Biochemist: The target is a LysR substrate-binding domain-containing protein from Streptomyces.

Target sequence: MSRGSDSLVAVVPPDSHLAVLDEVTWTELSLEPFVALQPGIGVRRLTDFGCASAGAAPHAVVTARGVATVAGLVAAGIGVSAVPQAVRPLIGFQPLPVRALVEPTVTREICLLGRDSPPPAAQAFRRAVAEAFA

Starting minibinder: SSEEEEEKEELAKLLTKLGGKYSKELVKEFKKLAPKSKSPLTLEELRMTIVIVGENFLDLIANGDIKSEKELEKAVKEEMDILMMNLRKALS

Structural biologist: All the structures and binding outcomes here come from computation, and none is a measurement.

Biochemist: What happens with leucine 15 to tryptophan and valine 27 to tryptophan, in the binder's first helix?

Structural biologist: Predicted affinity falls, so the starting design stays. Position 15 still meets the target's Phe125, and position 27 its Phe133. The bigger rings find no new partners and may crowd the interface.

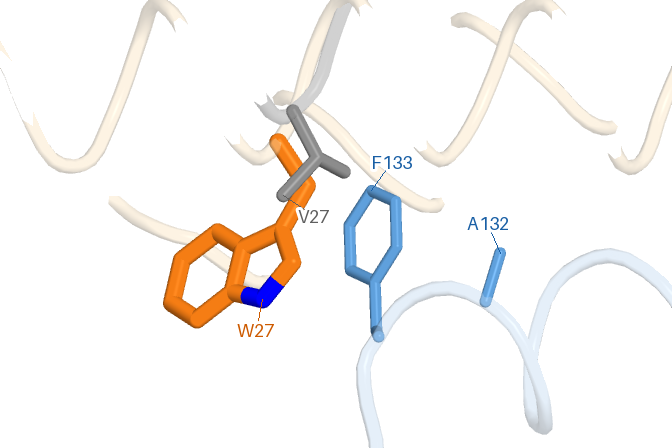
Valine 27 to tryptophan near Ala132 and Phe133, with the old side chain gray, the new one orange and target residues blue. Only one of the repeated predictions is pictured each time, with dashes for its possible hydrogen bonds; some don't hold up in repeat predictions, and the text doesn't count them.

Biochemist: And leucine 60 to threonine in the second helix, with glutamate 79 to lysine in the third?

Structural biologist: That comes out far behind in the prediction. Leu60 rests against the target's Gln38, Ile41 and Arg65, while Glu79 hydrogen-bonds to its Thr69 and the backbone of Val67 and Ala68. Neither replacement keeps a stable contact, so either could be responsible.

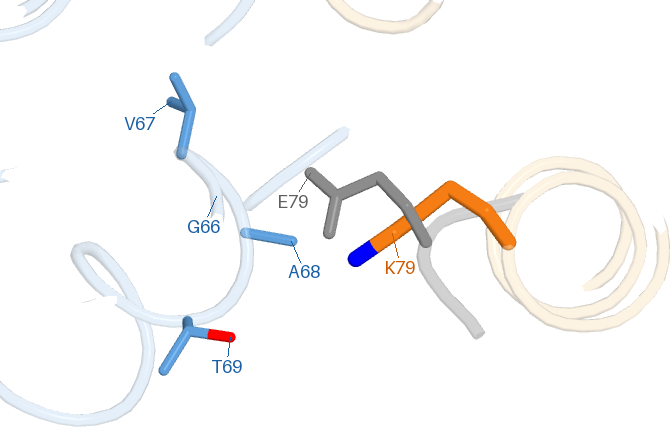
Glutamate 79 to lysine beside target residues Gly66 to Thr69.

Biochemist: What about leucine 83 to lysine, in the third helix?

Structural biologist: Predicted affinity drops. The leucine lies against the target's Leu90, which lysine only grazes. A charged tip probably suits this nonpolar spot poorly.

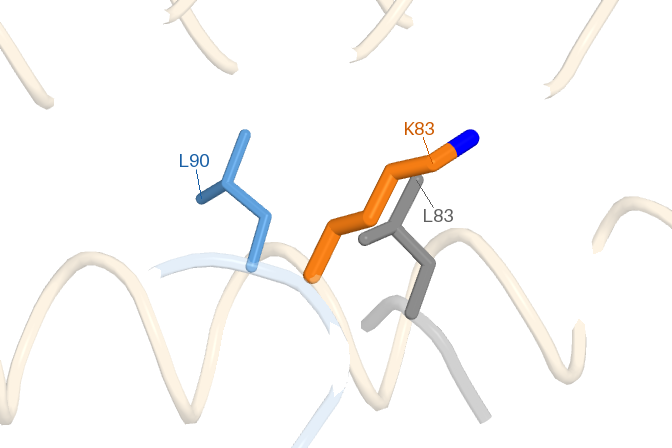
Leucine 83 to lysine near the target's Leu90.

Biochemist: Glutamate 44 to arginine in the second helix, with leucine 87 to aspartate in the third?

Structural biologist: The prediction is essentially unchanged, and neither mutation is kept. Position 44 has no lasting target contact either way, and Leu87 gives up only a glancing touch with the target's Leu90.

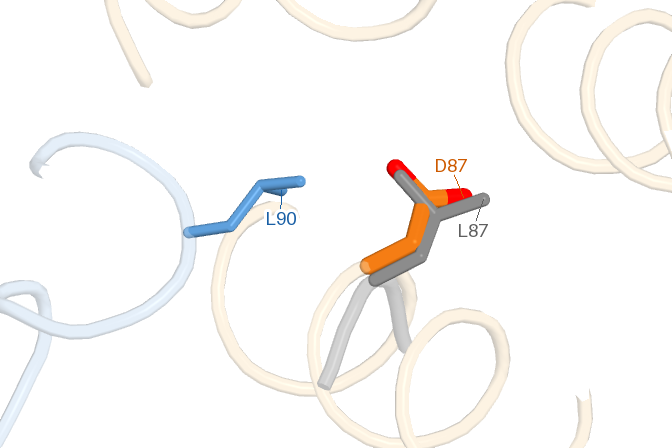
Leucine 87 to aspartate near the target's Leu90.

Biochemist: How about valine 27 to alanine with asparagine 86 to methionine?

Structural biologist: This comes out ahead in the prediction and becomes the best design so far. Ala27 still touches the target's Phe133. In the third helix, Asn86 hydrogen-bonds to the target's Gln94, whereas methionine lies against Ala68, Ala71, Leu90 and Gln94. A flexible, nonpolar chain plausibly suits that largely greasy patch, though the mutations' effects can't be separated.

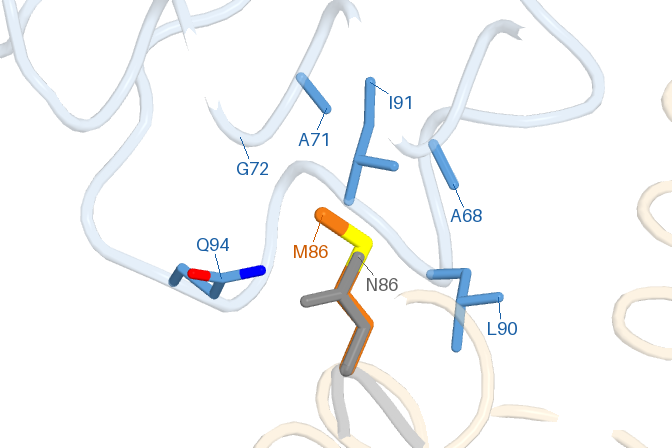
Asparagine 86 to methionine among the target's Ala68, Ala71, Gly72, Leu90, Ile91 and Gln94.

Biochemist: Building on that, leucine 41 to isoleucine, in the loop before the second helix?

Structural biologist: Predicted affinity holds level, and leucine stays. Both isomers cover the target's Pro89 and Leu90, so their branching seems to matter little here.

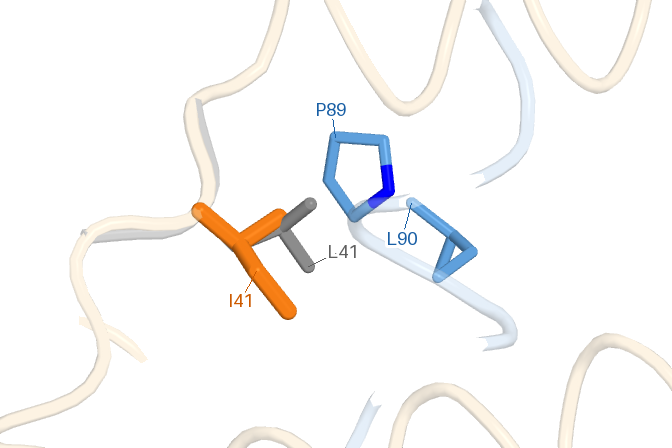
Leucine 41 to isoleucine beside the target's Pro89 and Leu90.

Biochemist: Leucine 58 to isoleucine in the second helix, plus leucine 83 to alanine?

Structural biologist: The pair falls behind the best design so far in the prediction. Position 58 keeps the target's Ala121 and Ala122. Leu83 now rests on the target's Ala68, which alanine scarcely reaches. That lost packing may matter, but isoleucine also favors helices less than leucine does.

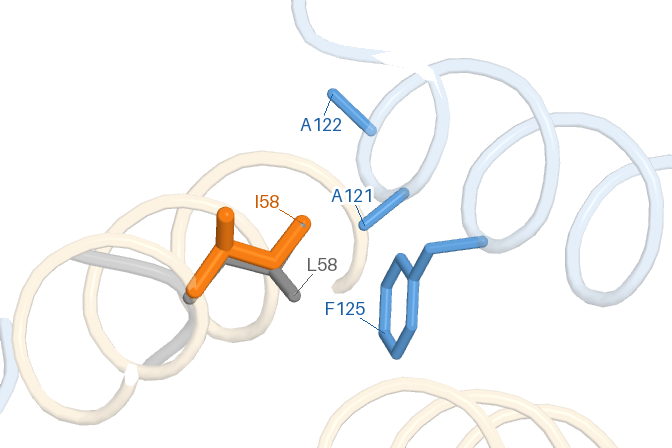
Leucine 58 to isoleucine near the target's Ala121, Ala122 and Phe125.

Biochemist: What does glutamate 79 to proline do?

Structural biologist: Predicted affinity falls sharply. Glutamate's hydrogen bonds to the target's backbone from Val67 to Thr69, and to the Thr69 side chain, all vanish. A carboxylate is well suited to exposed backbone NH groups at the start of a target helix. Proline's side chain can't accept those bonds, and may also distort the binder's helix.

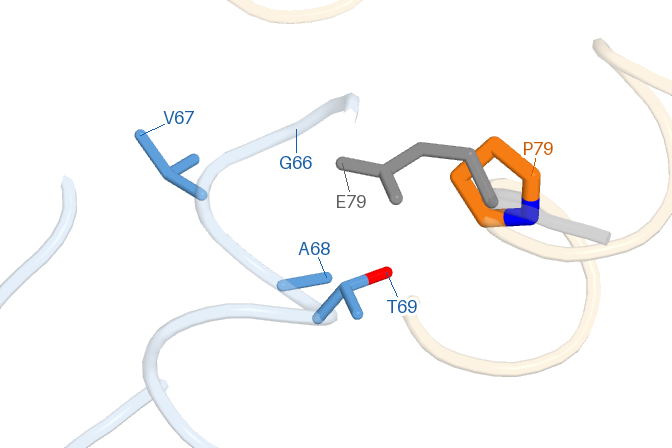
Glutamate 79 to proline beside target residues Gly66 to Thr69.

Biochemist: And leucine 46 to methionine, in the second helix?

Structural biologist: Predicted affinity rises, making this the best design so far. Both residues touch the target's Phe133, but flexible methionine may fit the ring better. Elsewhere, the binder's Glu55 gains a salt bridge to the target's Arg108, while its Thr16 and Met86 reach the target's Ala124 and Ile91, respectively.

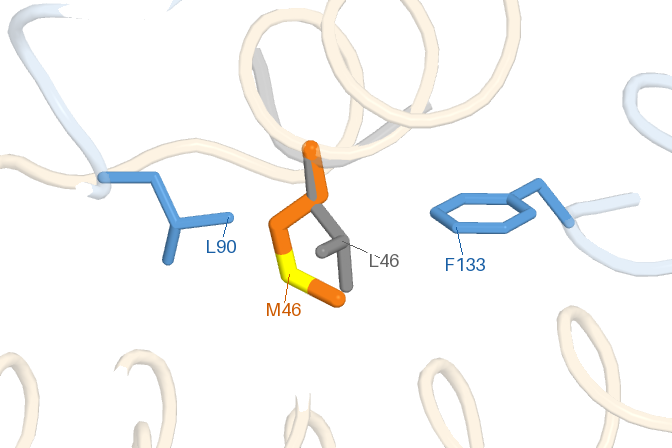
Leucine 46 to methionine near the target's Leu90 and Phe133.

Biochemist: From there, leucine 43 to methionine in the same helix, with leucine 87 to phenylalanine?

Structural biologist: That design comes out behind in the prediction. Positions 43 and 87 keep their respective target partners, Phe133 and Leu90. However, the binder's Ile52 loses the target's Pro84 and Arg108, perhaps reflecting a shifted fit.

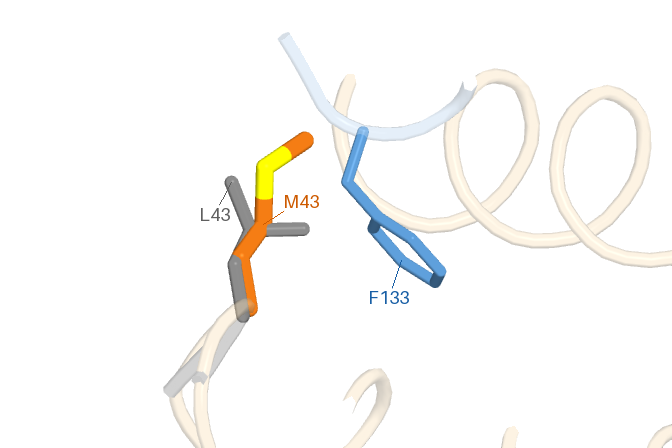
Leucine 43 to methionine beside the target's Phe133.

Biochemist: Isoleucine 50 to tyrosine with leucine 60 to valine, both in the second helix?

Structural biologist: There is a large fall in predicted affinity. Ile50 nestles among the target's Phe125, Val129 and Phe133, while tyrosine retains only Val129, possibly being too bulky. The shorter Val60 keeps the target's Ile41 but misses Gln38 and Arg65.

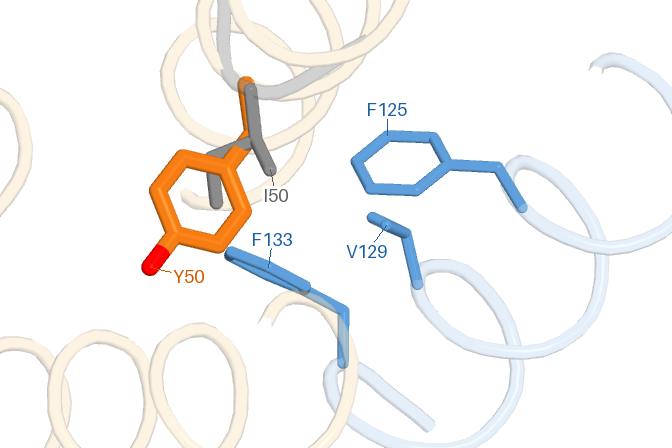
Isoleucine 50 to tyrosine near the target's Phe125, Val129 and Phe133.

Biochemist: What about leucine 60 to methionine alone?

Structural biologist: It comes out far behind in the prediction. Methionine keeps the target's Arg65 but loses Gln38 and Ile41. Being nonpolar is apparently not enough here, and leucine's branched shape seems to count.

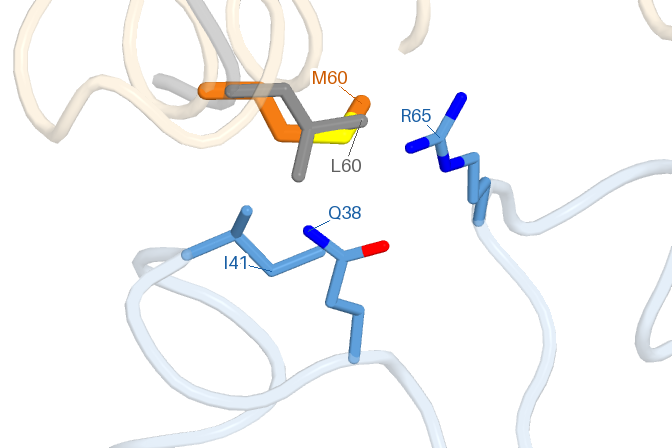
Leucine 60 to methionine near the target's Gln38, Ile41 and Arg65.

Biochemist: And isoleucine 50 to alanine?

Structural biologist: Predicted affinity declines. Alanine still touches the target's Phe133 but no longer Phe125 or Val129, probably leaving that hydrophobic patch underfilled.

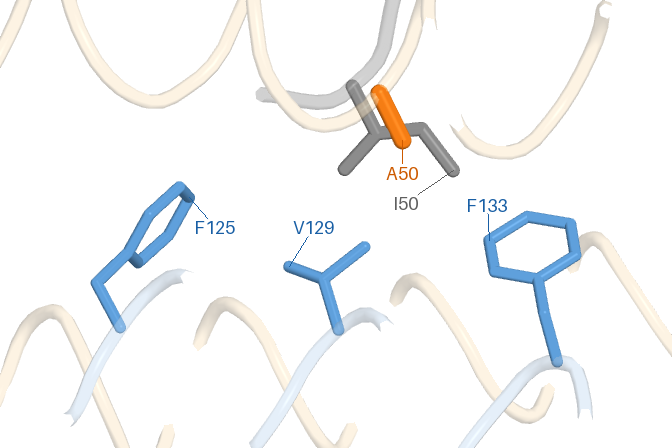
Isoleucine 50 to alanine near the target's Phe125, Val129 and Phe133.

Biochemist: Leucine 87 to alanine and alanine 90 to serine, at the end of the third helix?

Structural biologist: Together they come out behind in the prediction. Ser90 keeps alanine's contact with the target's Phe93 and adds hydrogen bonds to the backbone of its Pro89 and Leu90. Ala87 hardly reaches that leucine, which Leu87 rests on. The new bonds may not repay the lost packing.

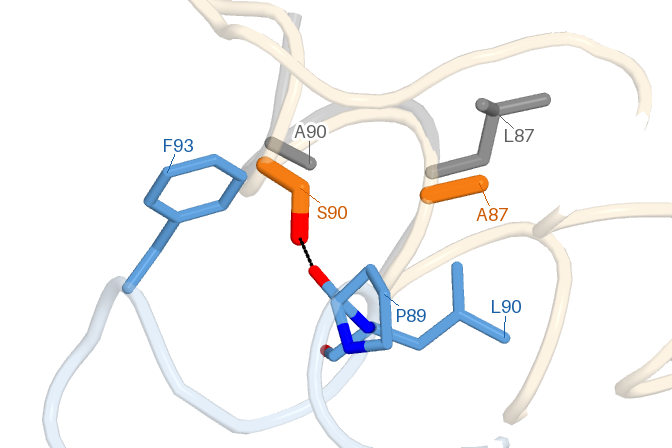
Leucine 87 to alanine and alanine 90 to serine near the target's Pro89, Leu90 and Phe93.

Biochemist: Asparagine 63 to histidine in the second helix, with glutamate 79 to leucine?

Structural biologist: Predicted affinity falls steeply. The binding arrangement is too uncertain to read new contacts from. Both original residues hydrogen-bond to the target's backbone, Asn63 at Gly40, and leucine's side chain cannot replace glutamate's bonds.

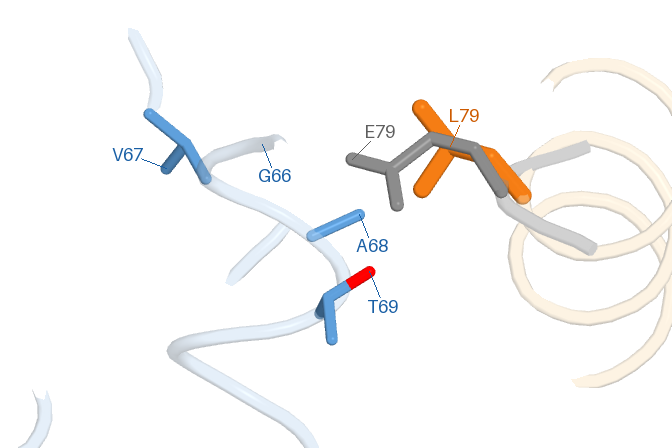
Glutamate 79 to leucine with target residues Gly66 to Thr69.

Biochemist: What does leucine 60 to proline give?

Structural biologist: A design that is behind in the prediction. Proline only brushes the target's Ile41, loses Gln38 and Arg65, and may strain the helix. The contacts don't explain why it costs less than methionine.

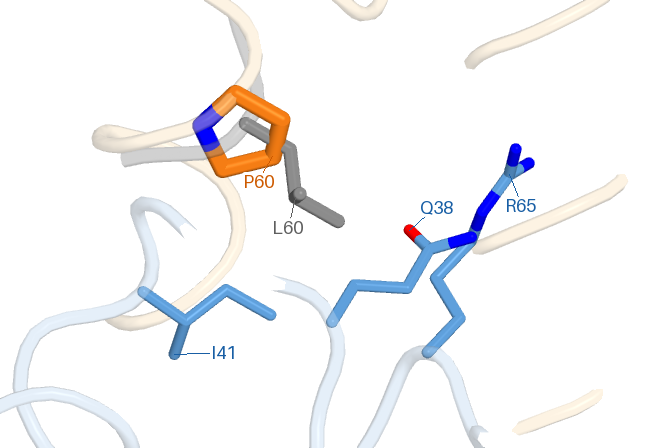
Leucine 60 to proline near the target's Gln38, Ile41 and Arg65.

Biochemist: And leucine 60 to tyrosine with leucine 83 to methionine?

Structural biologist: Predicted affinity drops a long way. Tyr60 keeps leucine's partners and hydrogen-bonds to the backbone of the target's Arg65, although the binder's Asp65 loses its own bond there. Met83 trades the target's Ala68 for Leu90. These contacts don't readily account for so large a fall.

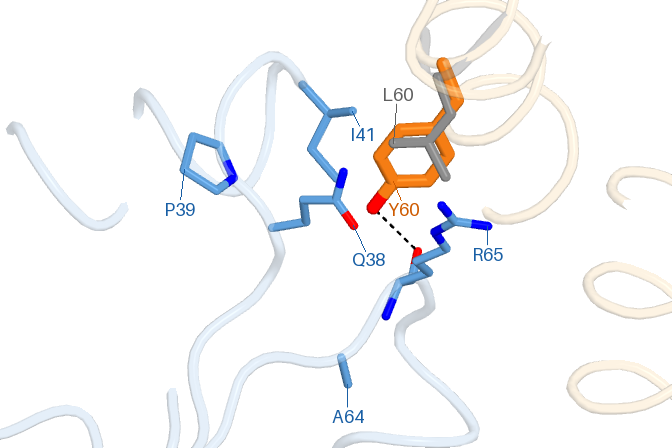
Leucine 60 to tyrosine among the target's Gln38, Pro39, Ile41, Ala64 and Arg65.

Biochemist: Which design is best overall?

Structural biologist: The one combining valine 27 to alanine, asparagine 86 to methionine and leucine 46 to methionine. It comes out far ahead of the start in the prediction, with a confidently modelled interface.

Final sequence: SSEEEEEKEELAKLLTKLGGKYSKELAKEFKKLAPKSKSPLTLEEMRMTIVIVGENFLDLIANGDIKSEKELEKAVKEEMDILMMMLRKALS

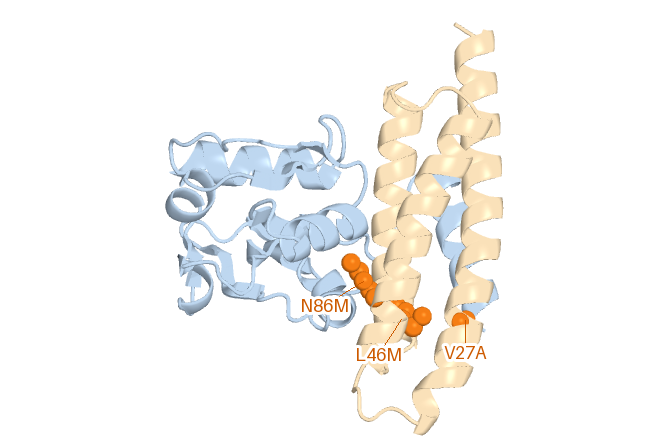
The final complex, with the target pale blue, the binder pale orange and side chains that differ from the start as orange spheres.

Biochemist: So what does this target want from a binder?

Structural biologist: The predictions favor well-fitted nonpolar side chains around a polar anchor. That anchor is the binder's Glu79, bonding to the target's backbone from Val67 to Thr69. The target's Phe125, Val129 and Phe133 patch takes Ile50, with Met46 and a small residue at 27 against Phe133. Binder position 60 favors leucine, spanning the target's Gln38, Ile41 and Arg65, while Leu83 and Met86 cover the surface around the target's Ala68 and Leu90. The binder's Glu55 salt bridges and Asn63 hydrogen bond are also present, though their worth is never isolated.

The predictions argue against replacing the binder's Glu79 or Leu60, shrinking Ile50 or putting lysine at 83. Large aromatics at 15, 27, 50, 60 and 87 also appear only in designs that fall behind, though always in paired mutations, so that warning is less certain.